# A nanobody against a DUF2007 domain

The surface covered by this binder ran from a β-strand, across the face of a helix, to the target's C-terminal tail. The target was a DUF2007 domain-containing protein from Chloroflexota, and the binder was a nanobody. Every structure and binding effect described here was computed, not measured.

Target sequence: MSTQEQLVAICTARQMEAQIIKGRLESEGIPTLLSYESASLVYGLTIDGLGEVKIMVPAHLAKEAKEILGV

Starting nanobody: QVQLQESGGGLVQPGGSLRLSCAASGFTESRHRTSWVRQAPGEGREWVSDINPDGERKFYADSVKGRFTIARDNVKNTLYLLMDSLKSDDTAVYYCARRPFRERPNLPEVSFHWGQGTQVTVSS

Here is the predicted structure of the unmutated complex.
């Protein structure tokens, strides 16, 4: 029987901010995955209102992650 | 109109010290989470340190822990980064960053206001 870790999105950000957020959360021991939209890849990096990156964390750490980021 | 101005960078030998400052203008009394972020040549931007709005909780990346100290003067609206025991790997442009307050009904968007940066160069 296998166990899976569920990831949930807690916020979005442009590419550069997303990388910084990932480092911030990982400094607290929270594994973080960045999820990109296909439209962002076609148009390059983030344009205002387009190209959002979702910040994904384990569901059981989502509340803590949100508190760390203030969201 | 928010303006962030970093200063205090320079050339220093390994083992040396510098104090960076980030003065904010255009805000009246907003208390935001503020951070130091750096970018080495040819690299992406790396989070270094941040301080909670109350000023009591301070956080550091493992690479600088024990060597860097973040501080904030709420009266002067100025953020500081005290850097000791500098190494060549600390060479980078250092930015201060603030997250503007935004509310979203579902999935909040996080964005930062950036300063122009100050260069720190550590070389023998």
């Amino acid at each position: 029987m296998s166990t899976q870790e569920q990831l949930v999105a807690i916020c979005t950000a442009r590419q550069m901010e997303a990388q910084i957020i990932k480092g911030r959360l990982e400094s607290e021991g929270i594994p973080t995955l960045l999820s990109y939209e296909s439209a962002s890849l076609v148009y390059g990096l983030t344009i205002d209102g387009l190209g959002e990156v979702k910040i994904m964390v384990p569901a059981h750490l989502a509340k803590e992650a949100k508190e760390i980021l203030g969201v | 109109q928010v303006q962030l101005q970093e200063s205090g960078g320079g050339l220093v030998q390994p083992g040396g010290s510098l104090r960076l400052s980030c003065a904010a203008s255009g805000f009246t009394e907003s208390r935001h989470r503020t951070s130091w972020v750096r970018q080495a040549p040819g690299e992406g931007r790396e989070w270094v340190s941040d301080i909670n709005p109350d000023g009591e909780r301070k956080f550091y990346a493992d690479s600088v822990k024990g060597r860097f100290t973040i501080a904030r003067d709420n009266v002067k609206n100025t953020l500081y980064l005290l850097m000791d025991s500098l190494k060549s790997d600390d060479t980078a442009v250092y930015y201060c960053a603030r997250r503007p307050f935004r509310e979203r009904p579902n999935l909040p968007e996080v964005s930062f206001h950036w300063g122009q940066g100050t260069q720190v160069t550590v070389s023998s």

Numbering is sequential along each chain and follows no antibody scheme. At the start, the nanobody's framework and its CDR2 loop met the target helix carrying M16, I20 and R24. Its long CDR3 loop lay along the target strand from A9 to T12 and also reached that helix, while CDR1 and CDR3 both touched the target's C-terminal end. Each step introduced mutations into the current lead, the best design up to that point, and was judged against it.

## CDR3 and its neighbors in CDR2

Step 1 made P108E. The binder's proline had rested against target C11 and V71, with a backbone hydrogen bond to T12. The prediction classified the mutant as affinity-reducing. It could not be placed reliably on the target, so its contacts were unknown. A charged side chain was plausibly a poor match for this nonpolar patch.

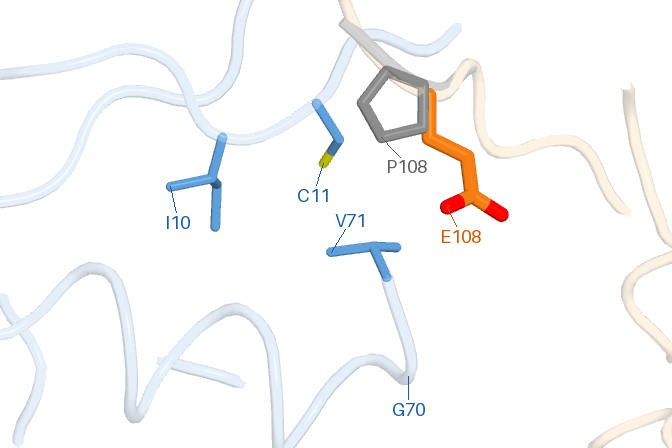
P108E, with the old side chain in gray, the new one in orange, and target I10, C11, G70 and V71 in blue. Here and below, any dashes link polar atoms that lie close in one sampled model; the discussion ignores those that don't recur across predictions.

Step 2 made F101I, replacing a CDR3 phenylalanine that had no lasting contact with the target. In this variant, predicted binding was stronger than in the current lead, and F101I was carried forward. The isoleucine settled against target G70. Glycine leaves its backbone exposed, and a compact branched side chain may have fitted there more easily than a ring.

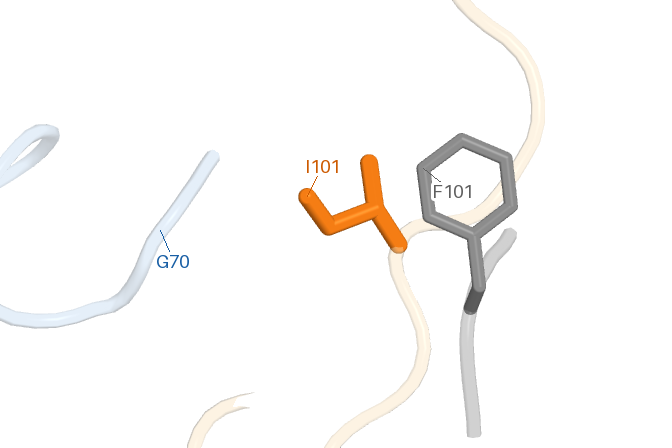
F101I beside target G70.

Step 3 combined F59L and F112Y. Binder F59 had leaned on target R24, and F112 on target E17, I20 and I21. Together, the mutations were expected to weaken the complex. L59 only grazed target R24 and E28, while Y112 kept E17 but lost both isoleucines. Either loss of packing could have contributed.

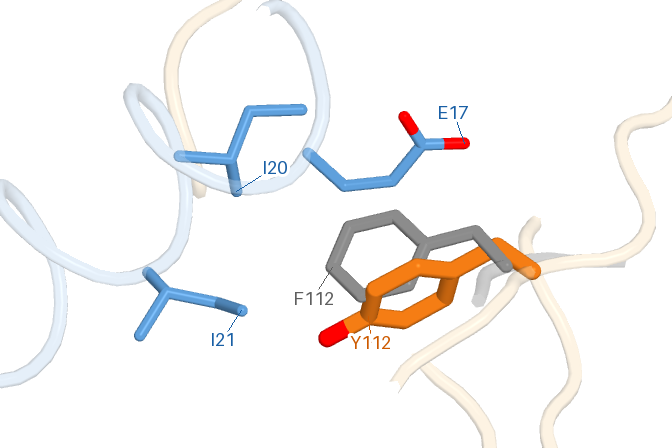
F112Y with target E17, I20 and I21.

Step 4 made P108D, at the proline that touched target C11 and V71. With it, the modelled binder appeared to hold the target less tightly. The backbone hydrogen bond to target T12 survived, but both nonpolar contacts vanished, and binder L107 lost target I10. The hydrogen bond alone seemed insufficient to seat the loop fully.

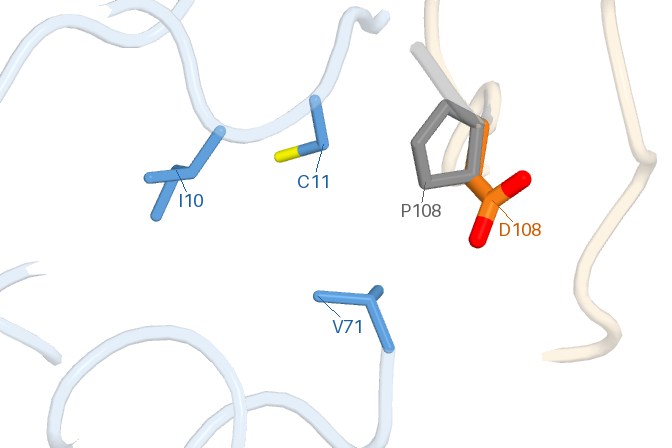
P108D with target I10, C11 and V71.

Step 5 paired F59Y with E109Q. Binder F59 had touched target R24, and E109 had sat near the like charge of target E52. The predicted effect on binding was essentially null, and neither mutation was kept. Y59 still met R24, and Q109 brushed target T12 and E52. Binder R104 gained a salt bridge to E52, and I101 reached target V71. Removing an apparent repulsion and adding contacts thus brought no net gain in this pair.

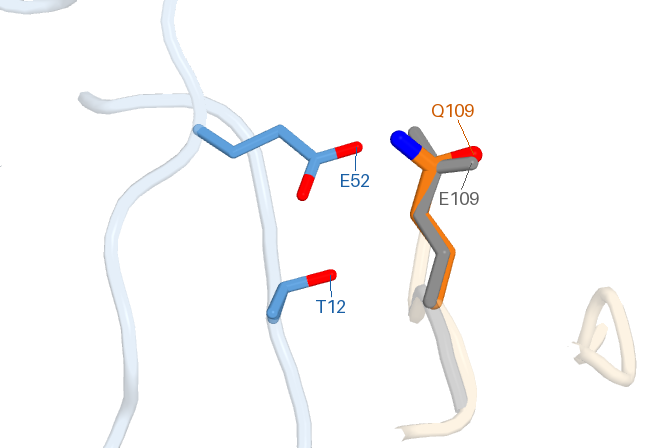
E109Q near target T12 and E52.

Step 6 made F112Y alone, adding a hydroxyl to the ring that lay against target E17, I20 and I21. The computed classification was strongly affinity-reducing. No dependable bound arrangement emerged. The hydroxyl may have been too bulky or polar for the site, though the contacts did not explain why it cost more here than alongside F59L.

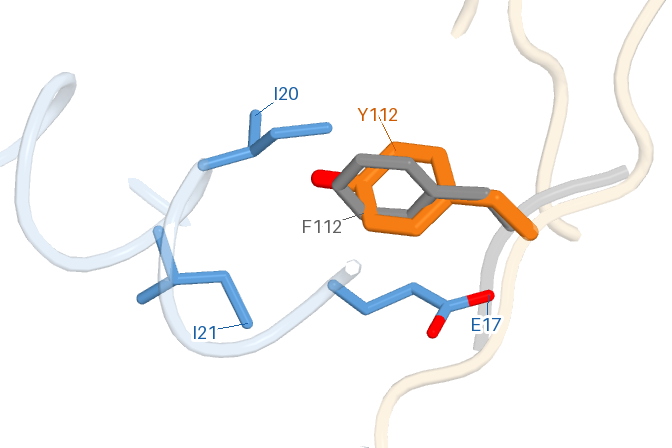
F112Y beside target E17, I20 and I21.

Step 7 combined K58T and P108S. Binder K58 had no persistent partner, whereas P108 touched target C11 and V71. In this variant, the modelled association was weaker than in the current lead. T58 stayed out of contact, and S108 kept V71 and the backbone bond to target T12 but lost C11. Binder R104 gained a salt bridge to target E52, while V37, W47 and D50 lost packing against target I20, S27 and R24, respectively. Earlier steps made the proline the likelier cause, but neither mutation was isolated.

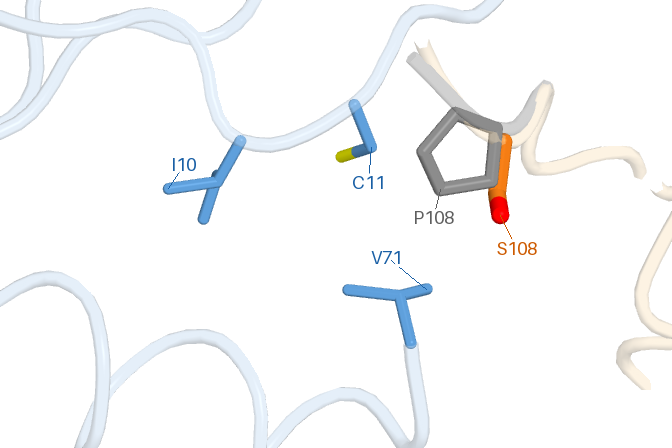
P108S with target I10, C11 and V71.

## Around the target's C-terminal end

Step 8 made R33V in CDR1. The arginine had hydrogen-bonded to the backbone of target E67 and I68 and rested on L69. The mutation was expected to leave the strength of the complex about unchanged, and it was not kept. Valine made no steady contact, suggesting that the arginine added little overall. Exposed hydrogen bonds often merely replace bonds to water.

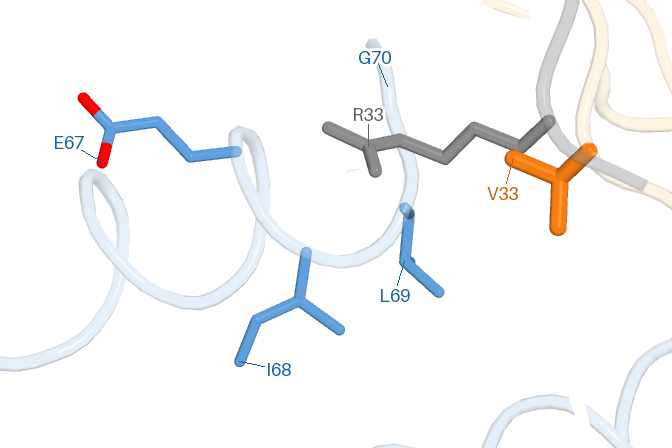
R33V with target E67, I68, L69 and G70.

Step 9 made P108L, exchanging the proline against target C11 and V71 for a larger nonpolar residue. With leucine, the binder was predicted to bind less tightly. Only the backbone bond to target T12 remained at this position. Since acidic, small polar and hydrophobic replacements had all appeared in poorer designs, proline's compact shape and restricted backbone probably mattered.

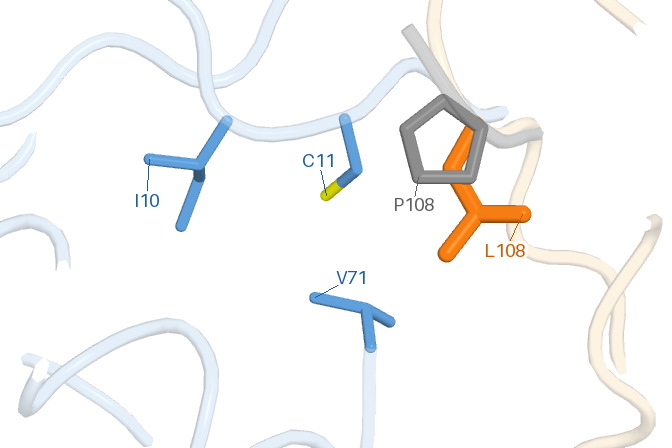
P108L with target I10, C11 and V71.

Step 10 joined R33Y with F112V. Binder R33 had contacted target E67, I68 and L69, and F112 had covered target E17, I20 and I21. The computed effect on binding was very unfavorable. The variant had no trustworthy placement. Valine may have been too short to fill the space left by the ring, although a contribution from R33Y could not be excluded.

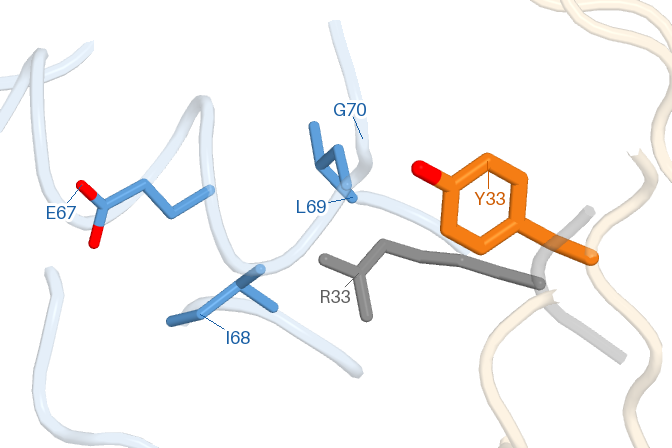
R33Y with target E67, I68, L69 and G70.

Step 11 made R33N, shortening the side chain that reached the backbone of target E67 and I68. The prediction classed it as roughly affinity-neutral, so the current lead stood. N33 just skimmed target I68, and binder I101 picked up target V71. As with valine, the arginine's hydrogen bonds looked dispensable.

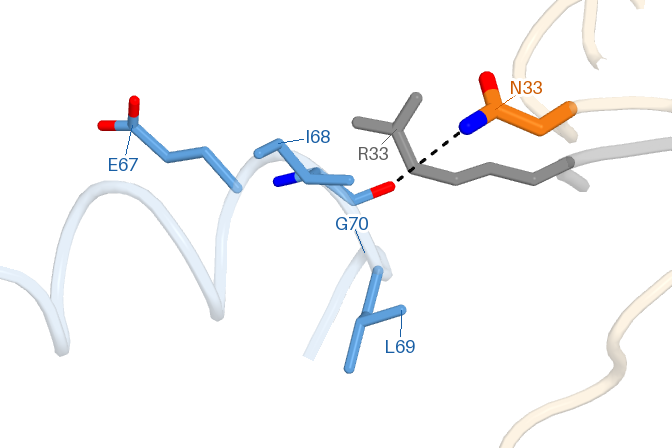
R33N with target E67, I68, L69 and G70.

## The helix face and the adjoining strand

Step 12 combined D50E and L107I. Binder D50 had lain against target R24 in a salt bridge, and L107 had spanned target A9, I10, C11, T12 and K54. In this variant, predicted binding was weaker than in the current lead. E50 retained the salt bridge, but I107 touched only C11. Isoleucine branches closer to the backbone than leucine and may have covered the strand poorly, though this step could not separate the mutations.

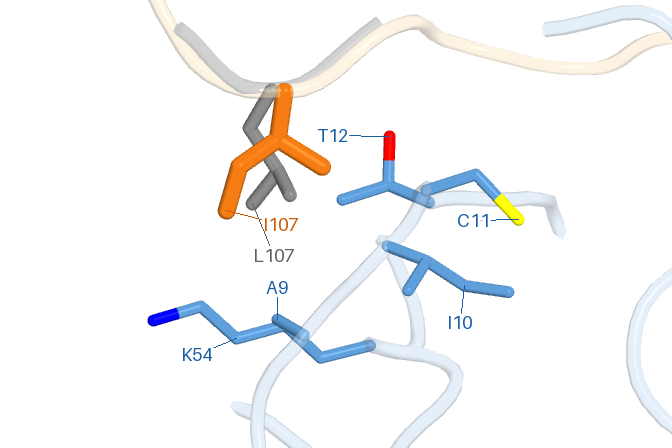
L107I with target A9, I10, C11, T12 and K54.

Step 13 made F112H, changing the ring that met target E17, I20 and I21. This was expected to weaken the complex greatly. The modelling settled on no reliable binding position. Histidine is aromatic but smaller and more polar than phenylalanine, so a ring alone apparently did not satisfy the target's isoleucines.

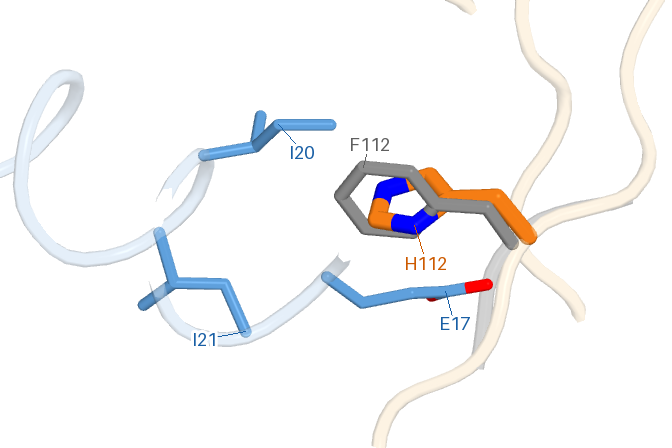
F112H with target E17, I20 and I21.

Step 14 made F112R, putting a positive charge where phenylalanine had touched target E17, I20 and I21. With arginine, the modelled binder appeared to bind far less tightly. Its position on the target was again uncertain. Any attraction to E17 presumably could not repay the loss of a fitted hydrophobic ring.

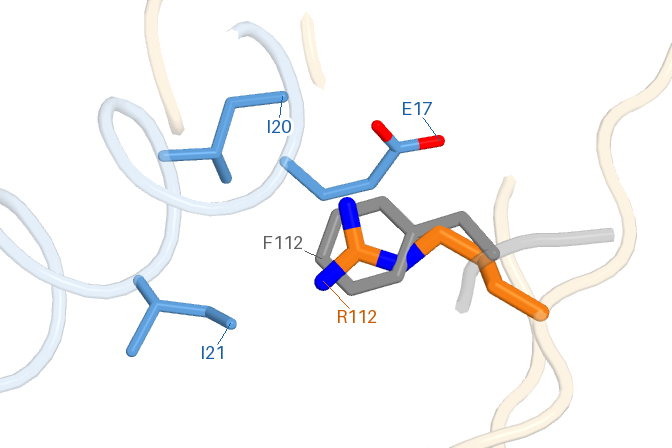
F112R laid onto the earlier design's pose, with target E17, I20 and I21.

Step 15 made D50E alone, lengthening the binder's salt-bridge partner for target R24. Its predicted effect was close to null, and aspartate stayed. E50 made only glancing contact with R24, while binder R99 and I101 gained packing against target L69 and V71, respectively. The salt bridge therefore seemed nonessential, and the loss in step 12 pointed to L107I, alone or in combination.

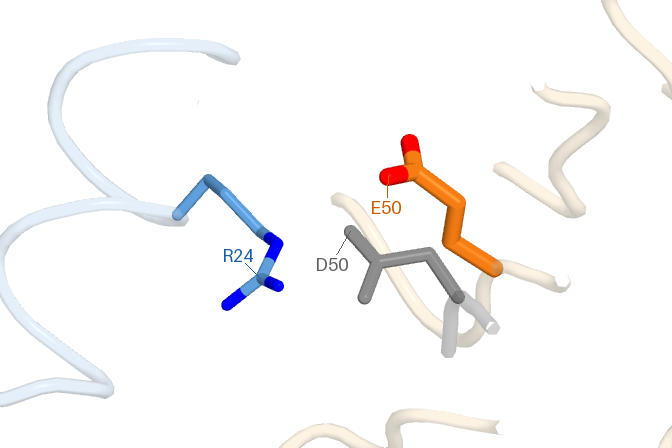
D50E beside target R24.

Step 16 paired N106D with V110I. Binder N106 had no stable contact, while V110 touched target C11 and I21 and formed a backbone hydrogen bond with T12. The double mutant was classified as affinity-enhancing in the prediction and became the current lead. D106 remained out of contact. I110 kept the valine's interactions and extended to target L69 and V71, and binder I101 also reached V71. The extra carbon plausibly filled a hydrophobic hollow between strand, helix and tail, but N106D may have contributed too.

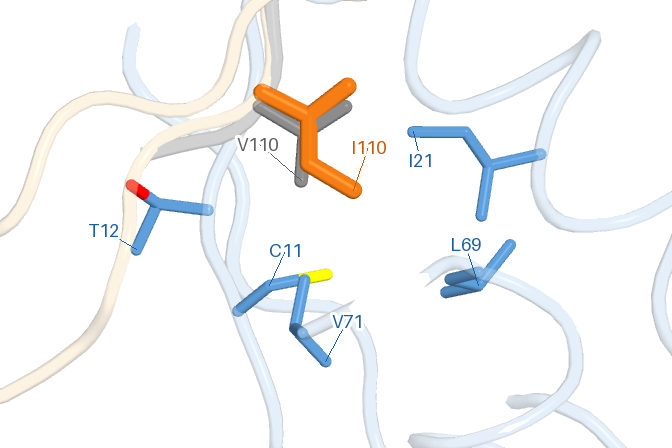
V110I among target C11, T12, I21, L69 and V71.

Step 17 made F112Y in this new background, where the phenylalanine still touched target E17, I20 and I21. In the variant, computed binding was weaker than in the current lead. Y112 retained only E17. Binder R33 and W114 gained hydrogen bonds to the target's L69 backbone and E17, respectively, while D50 lost packing against target R24 and I101 lost V71. The added polar contacts apparently did not offset the lost packing.

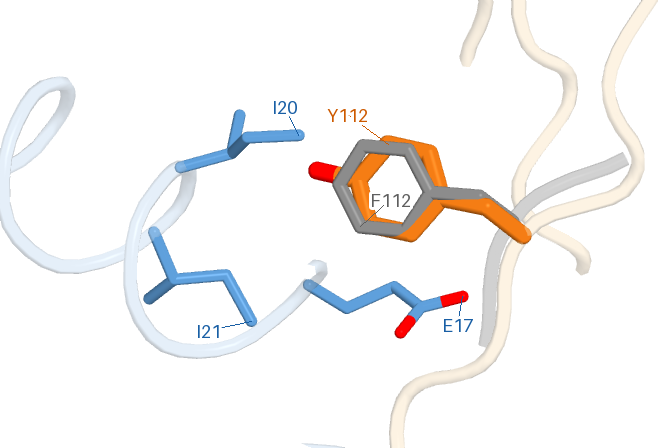
F112Y shown with target E17, I20 and I21.

## Loop positions outside the contact surface

Step 18 made P100D, replacing a CDR3 proline with no sustained target contact. The mutation was expected to strengthen the complex greatly, and it entered the current lead. The aspartate made no steady contact either, so the contacts did not explain the gain. A change in the loop's preferred shape or flexibility was one untested possibility.

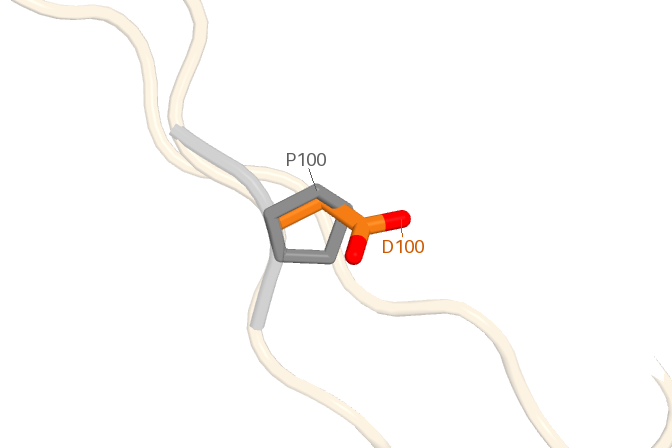
P100D, with no target residue close enough to be drawn.

Step 19 made E29L in CDR1, where the glutamate had no regular partner on the target. With leucine, the binder was predicted to bind about as tightly, and the mutation was not kept. L29 also stayed clear of the target. Binder R33 gained a hydrogen bond to the backbone of target I68 and contact with L69, while D50, I101 and F112 lost packing against target R24, G70 and I21, respectively. These shifts may have been minor or may have cancelled.

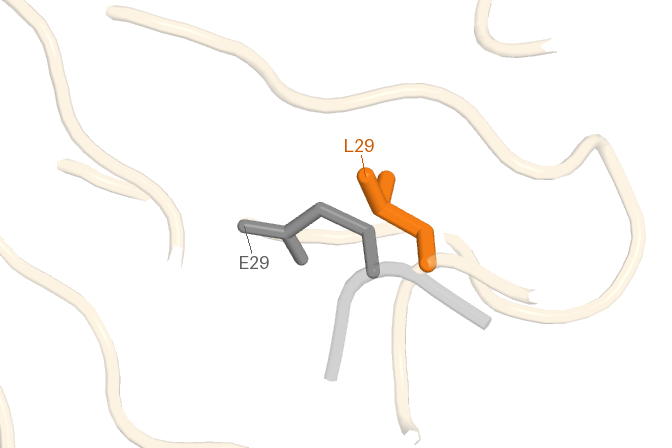
E29L, with no target residue near enough to be shown.

## The whole interface

The best design came from step 18 and carried P100D, F101I, N106D and V110I. Its predicted binding was far better than that of the starting nanobody, and its interface was modelled with confidence.

Final nanobody: QVQLQESGGGLVQPGGSLRLSCAASGFTESRHRTSWVRQAPGEGREWVSDINPDGERKFYADSVKGRFTIARDNVKNTLYLLMDSLKSDDTAVYYCARRDIRERPDLPEISFHWGQGTQVTVSS

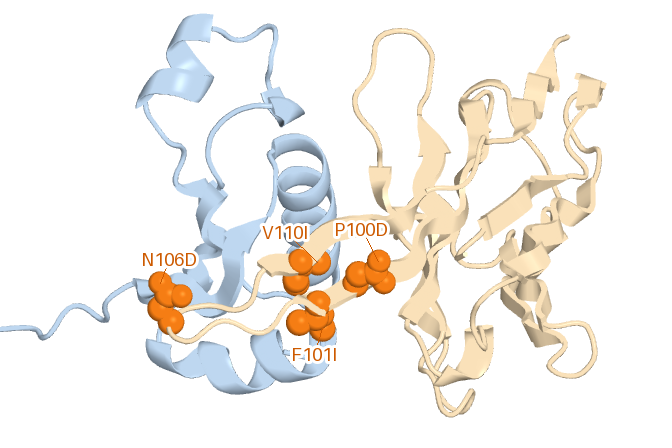
The final complex, with the target in pale blue, the binder in pale orange, and side chains that differ from the start as orange spheres.

The predictions favored closely fitted nonpolar side chains along CDR3. Binder L107 covered the target strand, P108 met target C11 and V71, and the backbones of P108 and I110 bonded to target T12. Isoleucine at binder position 101 reached the target's tail. Isoleucine at 110, favored together with N106D, bridged target C11, I21, L69 and V71. Outside the contacts, aspartate was strongly preferred to proline at binder position 100, for reasons that remained unclear.

On the helix, the predictions favored phenylalanine at binder position 112, against target E17, I20 and I21. Binder V37, R45, W47 and W114 covered more of that helix but were never varied. Binder position 33 tolerated valine or asparagine, 50 tolerated glutamate, and 59 accepted tyrosine alongside E109Q.

The changes to avoid were replacements of binder P108 or F112, even by tyrosine at 112, and probably isoleucine at 107. Where the binder touched this target, the predictions rewarded hydrophobic shape more consistently than extra hydrogen bonds or salt bridges.